Target, a type II toxin-antitoxin mRNA interferase toxin of the RelE/StbE family from candidate-phyla bacteria: MEIIYTSKFRREYKRLPDKIKSIAEQNEKVFRDNPFNPALDTHKLHGRLKEFWSFSIGYKYRIIFEFANKDTAYFHSTGNHDIYQ

Starting binder, an antibody Fv: VH: QVQLVQSGAEVKKPGASVKVSCKASGYTFTDYFINWMRQAPGQGLEWMGWIEVVAEYTTYADKFQGRVTFTLDTSISTAYMELSRLRSDDTAVYYCARMPAGPGQWYIDKWGQGTLVTVSS VL: DVVMTQSPLSLPVTLGQPASISCRSSQSLLSSIGITRLHWYLQKPGQSPQLLIYLVSNRGWGVPDRFSGSGSGTDFTLKISRVEAEDVGVYYCMQYSHLPPTFGQGTKLEIK

This is the structural model for those sequences.
């Protein structure tokens, strides 16, 4: 799985606590191998976000992403539950 | 009413391929994974893999990697499993089953009726 | 792969008596988010499997309350408080906490 980072994601990632960045790096390796590995708790979003997914990077923090195709994902947003706003 | 209706029984010779269909109805097809399992006569259940319906993302059990392919036709809410280079020990009942991809729900909740594939030499 | 070991493999019971099936995993099934994805299925004779218990202890739709599940970590139990004739079949535990998902060997419940 190839990952493309948006500018919004890059800015939000920089603001993450260092402990969360460490977990995010580890979980990104798991995601590249299989985005639906149960350890990630990946799930489909609904409502205005219905084309998007999220997965866990520890505690209450998540990454919002979408599939560009079967081999490529765009990382759009990251943070705590407020990223669904 | 949620249903997964599979194609009928098949008899194949060794070296052939089989393609089993699984038609879903009564639910939003794109909200679920389709899992495939098999059960040899008188034996237990074995997971073959899954397909996530929106991304068409497949995960195959190592044992079947290189011989099995999962595909979809979302216009008719149908999943397919094709197993190639069949051998006599591929004789089994093959099941499709759905699994929601929602938070904390990763469990199979509905199974198809099964498709007997017999590989005879 | 996570190995799921059921005990016993054959379970003859008298109608109306309790039954208990054990399932043990080779690794903890507790996820980092506190969820344990351990499920139980019943395959009645000539039928496809049906969901009994999901996430350790939750009964599936229409499952009688004489069925209960419990356990944590690596050790899980399915209990039937009073066995009925319709309970005959093969019981499977299944873990979905790790890839690949794996099943126990099955426990064949029979009325003696």
């Amino acid at each position: 799985m190839e990952i493309i980072y948006t500018s919004k994601f890059r800015r939000e990632y920089k603001r993450l606590p260092d402990k969360i960045k460490s977990i995010a790096e580890q979980n990104e390796k798991v995601f590249r191998d299989n985005p639906f590995n149960p350890a990630l708790d990946t799930h489909k979003l609904h409502g205005r976000l219905k084309e998007f997914w999220s997965f866990s990077i520890g505690y209450k923090y998540r990454i919002i992403f979408e599939f560009a195709n079967k081999d490529t994902a765009y990382f759009h947003s990251t943070g705590n539950h407020d990223i669904y706003q | 009413q949620v249903q997964l209706v599979q194609s009928g029984a098949e008899v194949k010779k060794p070296g052939a391929s089989v393609k089993v269909s699984c038609k879903a109805s009564g639910y939003t097809f794109t909200d679920y994974f389709i899992n495939w399992m098999r059960q040899a006569p008188g034996q237990g259940l074995e997971w073959m893999g899954w397909i996530e319906v929106v991304a068409e993302y497949t995960t195959y059990a190592d044992k079947f990697q290189g011989r099995v392919t999962f595909t979809l036709d979302t216009s008719i809410s149908t999943a397919y499993m094709e197993l190639s280079r069949l051998r006599s020990d591929d004789t089994a009942v093959y099941y499709c089953a759905r699994m929601p991809a929602g938070p904390g729900q990763w469990y199979i909740d509905k199974w198809g009726q099964g498709t007997l594939v017999t590989v005879s030499s | 792969d996570v190995v799921m070991t059921q005990s016993p493999l054959s379970l003859p019971v008298t109608l109306g008596q309790p039954a208990s099936i054990s399932c043990r995993s080779s690794q903890s099934l507790l996820s980092s988010i506190g969820i344990t994805r351990l499920h139980w299925y019943l395959q009645k004779p000539g039928q496809s499997p049906q969901l009994l218990i999901y996430l350790v202890s939750n009964r599936g739709w229409g499952v009688p309350d004489r069925f209960s599940g419990s356990g944590s970590g690596t050790d899980f139990t399915l209990k039937i408080s009073r066995v009925e004739a319709e309970d005959v079949g093969v019981y499977y535990c299944m873990q979905y906490s790790h890839l690949p998902p794996t099943f126990g060997q099955g426990t064949k419940l029979e009325i003696k």

The site centers on the target's Asp33 to Lys44, a mostly loop segment, together with Trp53 on a nearby strand. Binder residues carry H: or L: for the heavy or light chain, target residues have no prefix, and each chain is numbered sequentially. Every structure and outcome here is computed, not measured. The starting binder is the first running best.

Problem: What happens when H:Y57D puts an acid in CDR-H2?

Solution: The mutant ranks lower. H:Tyr57 rests against Met1, Asn34, Pro35 and Phe36, whereas the aspartate mutant cannot be placed reliably. A short, charged group is probably a poor cover for this largely nonpolar patch.

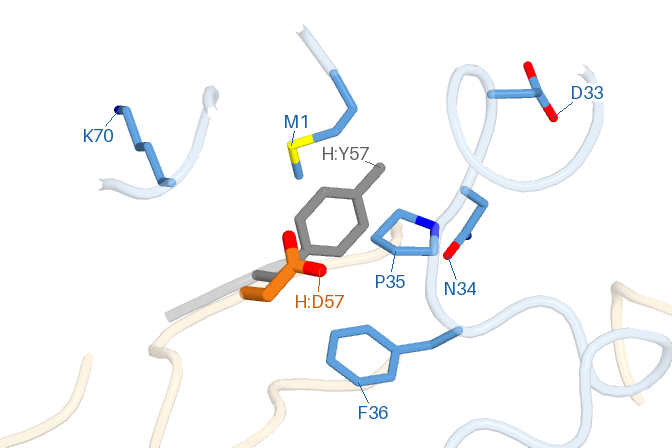
H:Y57D is overlaid on the earlier pose near Asn34, Pro35 and Phe36, with the old side chain gray, the new one orange and target residues blue. Each close-up shows one of several predicted models, with close polar atoms joined by dashes; the text counts only contacts that most of the models share.

Problem: How does trimming a CDR-L3 side chain with L:L99A play out?

Solution: Predicted affinity decreases. L:Leu99 lies against Asn37 and Pro38, and with alanine the binding geometry is uncertain. A methyl group may be too short to reach them.

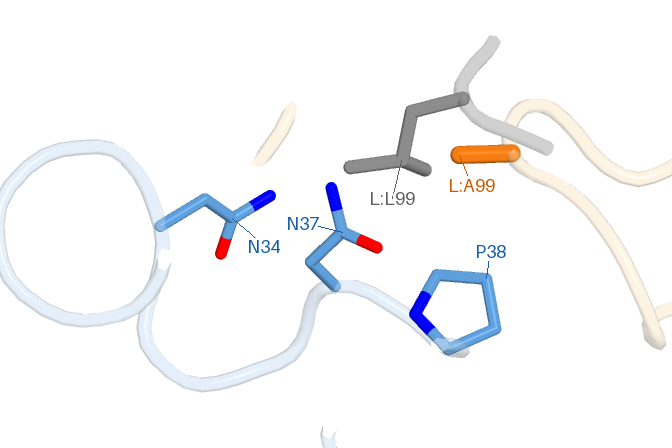
L:L99A is shown beside Asn34, Asn37 and Pro38.

Problem: What does a longer polar side chain, H:T59Q, do?

Solution: The calculation disfavors it. H:Thr59 hydrogen-bonds to Asn34. Glutamine might overshoot that partner, though there is no dependable model of the mutant to check.

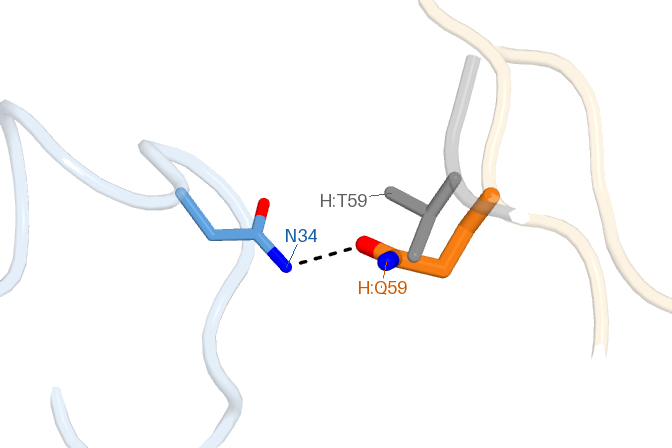
H:T59Q is shown with Asn34.

Problem: How does proline fare in CDR-H2, as H:Y57P?

Solution: This mutant is expected to be a weaker binder. The ring that covers Pro35 and Phe36 is gone, and no clear binding mode emerges. Proline may also strain the loop.

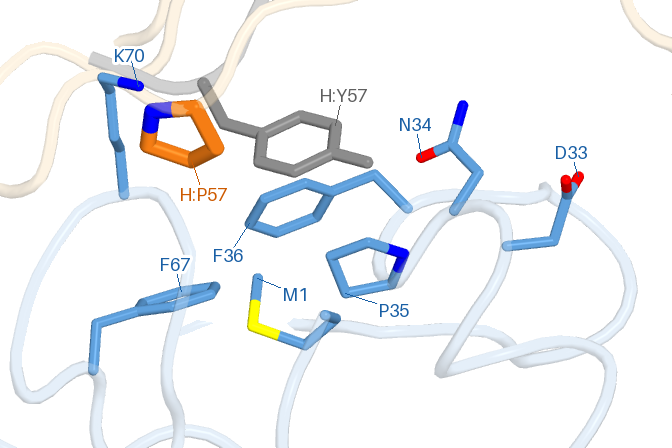
H:Y57P appears near Met1, Asn34, Pro35 and Phe36.

Problem: What follows from adding a charge to CDR-H3 with H:G102E?

Solution: It ranks lower. H:Gly102 only grazes His43, and the mutant's placement is unresolved, so contacts explain little. The loop may need glycine's flexibility or small size.

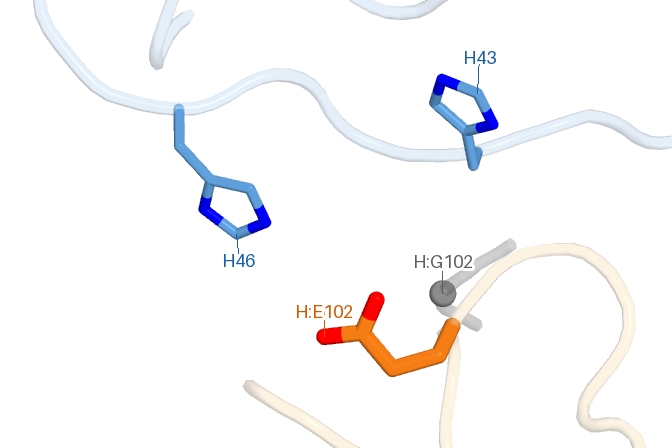
H:G102E is drawn with His43 and His46.

Problem: What is the joint effect of H:W50L/E52H in CDR-H2?

Solution: Predicted affinity increases greatly, making this the running best. H:Leu50 gives up tryptophan's contact with Phe36, while H:His52 meets Phe36 and Trp53, as glutamate does. H:Ala55 shifts from Phe67 to Phe36 and Trp53, L:Tyr96 reaches Pro38, and H:Tyr57 leaves Met1. Histidine plausibly suits aromatic neighbors better than a carboxylate, but this mutant alone cannot separate the replacements.

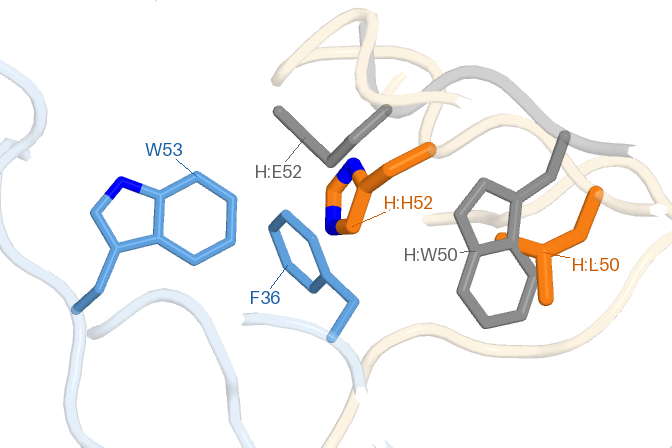
H:W50L/E52H is shown against Phe36 and Trp53.

Problem: What if H:H52E/W106R restores the glutamate and puts arginine in CDR-H3?

Solution: The pair ranks far lower. In the running best, H:His52 touches Phe36 and Trp53, and H:Trp106 touches Phe36 and Pro38. The mutant yields no trustworthy complex. Both replacements bring charge to a nonpolar surface, and either could be responsible.

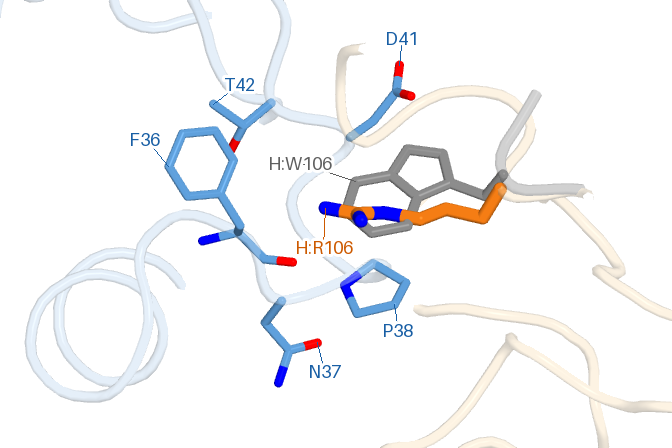
H:W106R is overlaid on the earlier pose near Phe36, Pro38 and Asp41.

Problem: How does a smaller aromatic ring, H:W106Y, compare?

Solution: Predicted affinity is about unchanged, and the running best keeps tryptophan. H:Tyr106 retains the contact with Pro38 but not with Phe36, suggesting that the latter is dispensable at this position.

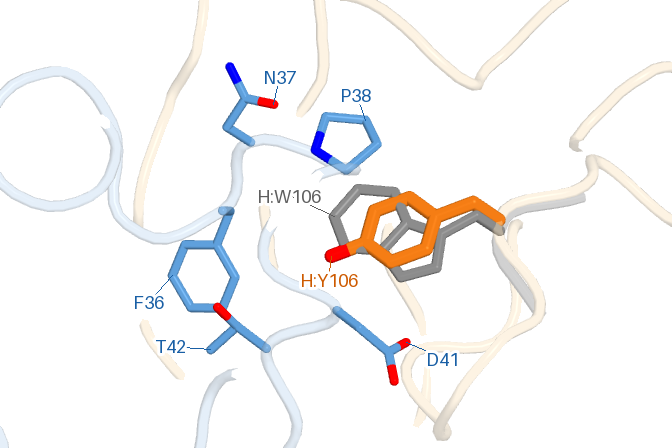
H:W106Y appears beside Phe36, Asn37 and Pro38.

Problem: What comes of changing CDR-H3 and CDR-L3 together with H:Q105E/L:L99I?

Solution: The modelled interaction gets weaker. Neither H:Gln105 nor H:Glu105 touches the target consistently, and L:Ile99 keeps leucine's partners, Asn37 and Pro38. The contacts do not explain the decline or show which replacement causes it.

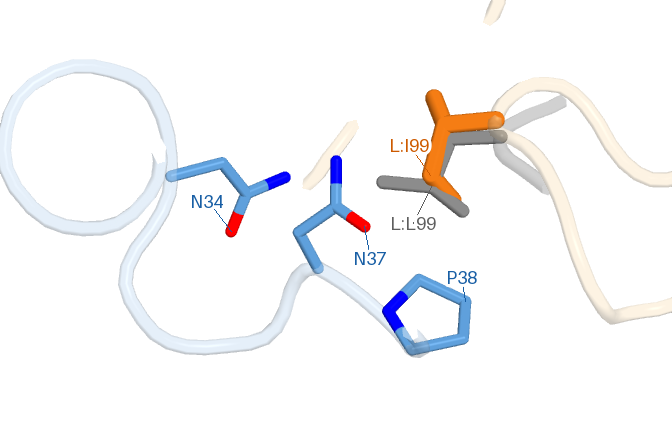
L:L99I is drawn with Asn34, Asn37 and Pro38.

Problem: Where does H:Y57V, a small hydrophobic replacement in CDR-H2, rank?

Solution: It ranks far below the running best. H:Val57 still touches Pro35 and Phe36 but loses Asn34, while H:Ala55 picks up Phe67. Hydrophobicity alone seems insufficient without a ring's breadth.

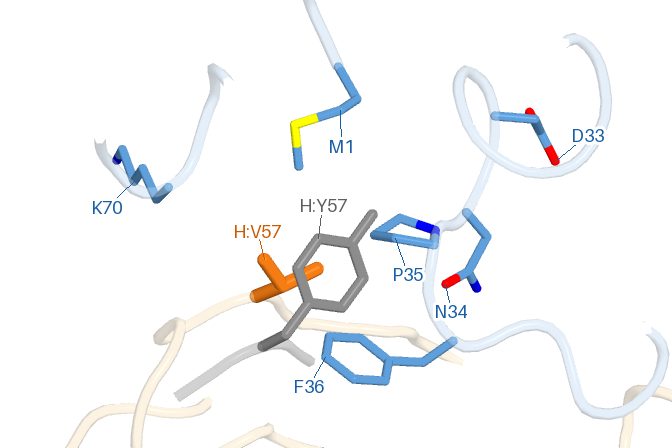
H:Y57V is shown near Asn34, Pro35 and Phe36.

Problem: What happens when H:L50W returns tryptophan to CDR-H2?

Solution: The calculation favors it, and it becomes the running best. Leucine makes no lasting contact, whereas H:Trp50 reaches Phe36 and Pro38, probably filling empty space. The binder now differs from the start only by H:E52H, which ties the earlier gain to histidine.

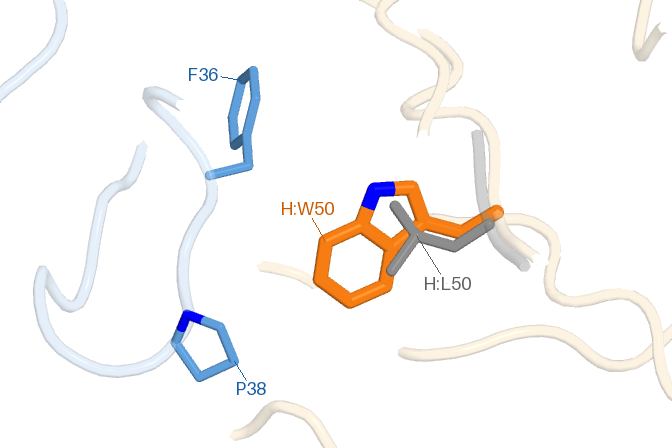
H:L50W appears with Phe36 and Pro38.

Problem: What does extra bulk in CDR-H3, from H:A101F, bring?

Solution: Predicted affinity decreases sharply. H:Ala101 just brushes Thr42 and His43, while phenylalanine sits against His43. That added contact does not account for the loss, though the ring may crowd the loop.

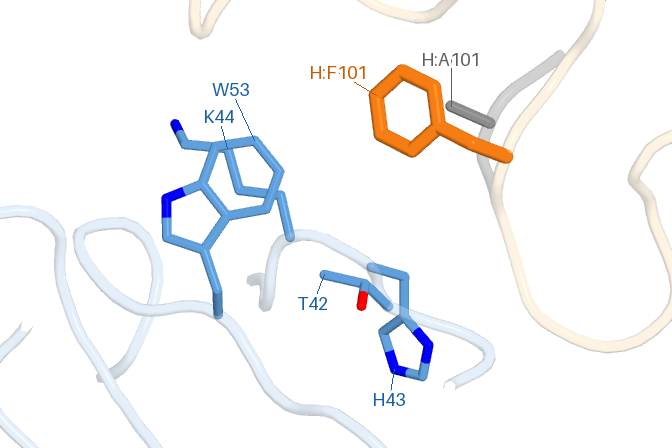
H:A101F is drawn among Thr42, His43, Lys44 and Trp53.

Problem: How does H:Y57K/L:S97W, spanning CDR-H2 and CDR-L3, fare?

Solution: It is strongly disfavored by the calculation. Beforehand, H:Tyr57 covers Asn34, Pro35 and Phe36, and L:Ser97 skims Pro38 and Ala39. Afterward, the model cannot settle on an arrangement. Losing the tyrosine ring, adding light-chain bulk, or both could be the cause.

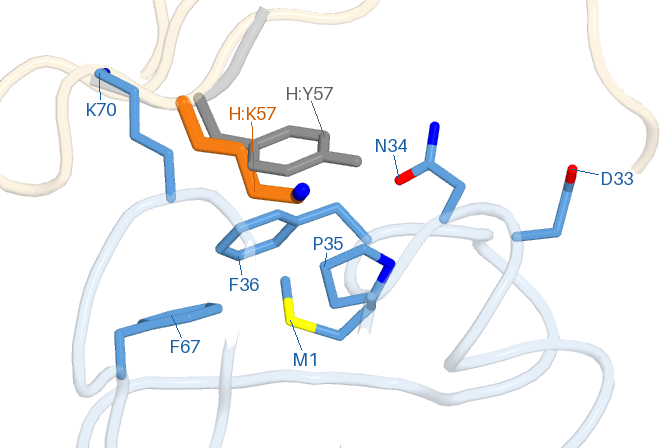
H:Y57K is overlaid on the earlier pose beside Asn34, Pro35 and Phe36.

Problem: What if H:Y57F removes only that tyrosine's hydroxyl?

Solution: The ranking holds roughly level, so tyrosine stays. H:Phe57 likewise covers Asn34, Pro35 and Phe36. Alongside the aspartate, proline and valine mutants, this points to the aromatic ring as the useful part.

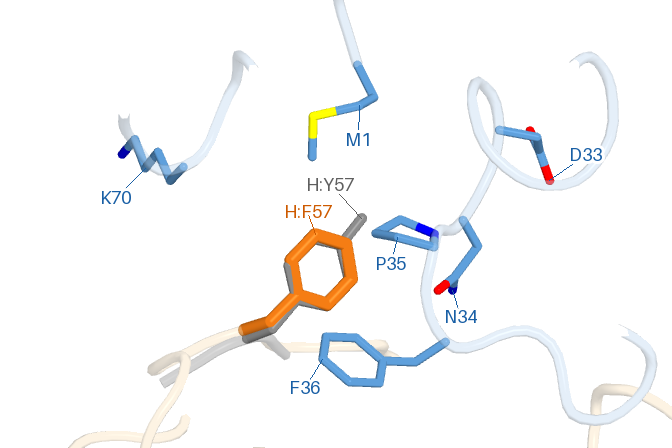
H:Y57F is shown with Asn34, Pro35 and Phe36.

Problem: What results from exchanging CDR-H2 aromatics with H:W50Y?

Solution: The modelled interaction gets stronger, and this mutant becomes the running best. H:Tyr50 loses Pro38 but stays against Phe36, adding hydrogen bonds to Asn34 and the Phe36 backbone. Elsewhere, H:Trp106 gains Asn37 and H:Val54 leaves Lys44. The benefit probably comes from a ring that also offers a hydroxyl to the target loop's polar groups.

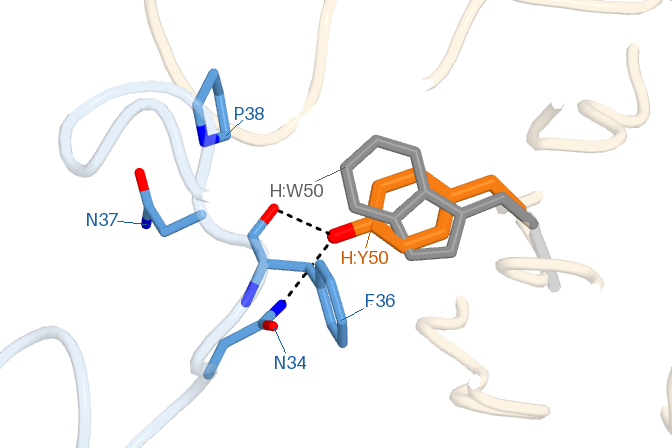
H:W50Y appears beside Asn34, Phe36, Asn37 and Pro38.

The overall best carries H:W50Y/E52H and ranks far higher than the start, with a confidently predicted interface: VH: QVQLVQSGAEVKKPGASVKVSCKASGYTFTDYFINWMRQAPGQGLEWMGYIHVVAEYTTYADKFQGRVTFTLDTSISTAYMELSRLRSDDTAVYYCARMPAGPGQWYIDKWGQGTLVTVSS VL: DVVMTQSPLSLPVTLGQPASISCRSSQSLLSSIGITRLHWYLQKPGQSPQLLIYLVSNRGWGVPDRFSGSGSGTDFTLKISRVEAEDVGVYYCMQYSHLPPTFGQGTKLEIK

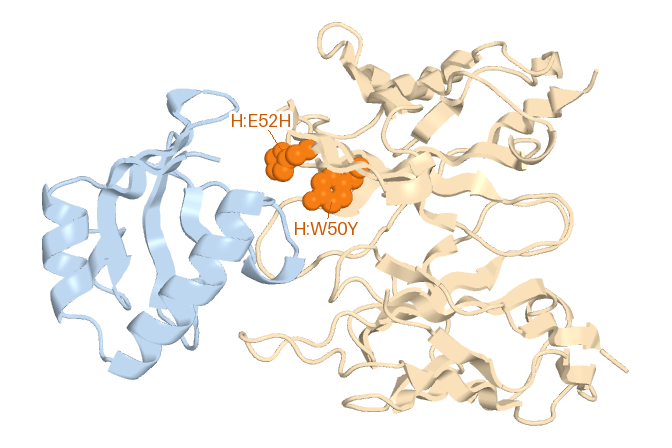
The whole final complex has the target in pale blue, the binder in pale orange and the H:W50Y/E52H side chains as orange spheres.

The predictions favor a binder that surrounds the target's Phe36 with rings. At H:50, tyrosine, which combines packing with hydrogen bonding, ranks above tryptophan, and tryptophan above leucine. At H:52, facing Phe36 and Trp53, histidine is much preferred to glutamate. H:57 calls for an aromatic, either tyrosine or phenylalanine, while H:106 accepts tryptophan or tyrosine against Pro38.

Around this core, the calculations favor keeping the short, polar H:Thr59 at Asn34 and the hydrophobic L:Leu99 at Asn37 and Pro38. The final model also places H:Phe33 on Phe36 and L:Arg37 in a salt bridge with Asp41, although no mutant tests them. The predictions argue against small or acidic residues at H:57, a bulky ring at H:101 and glutamate at H:102.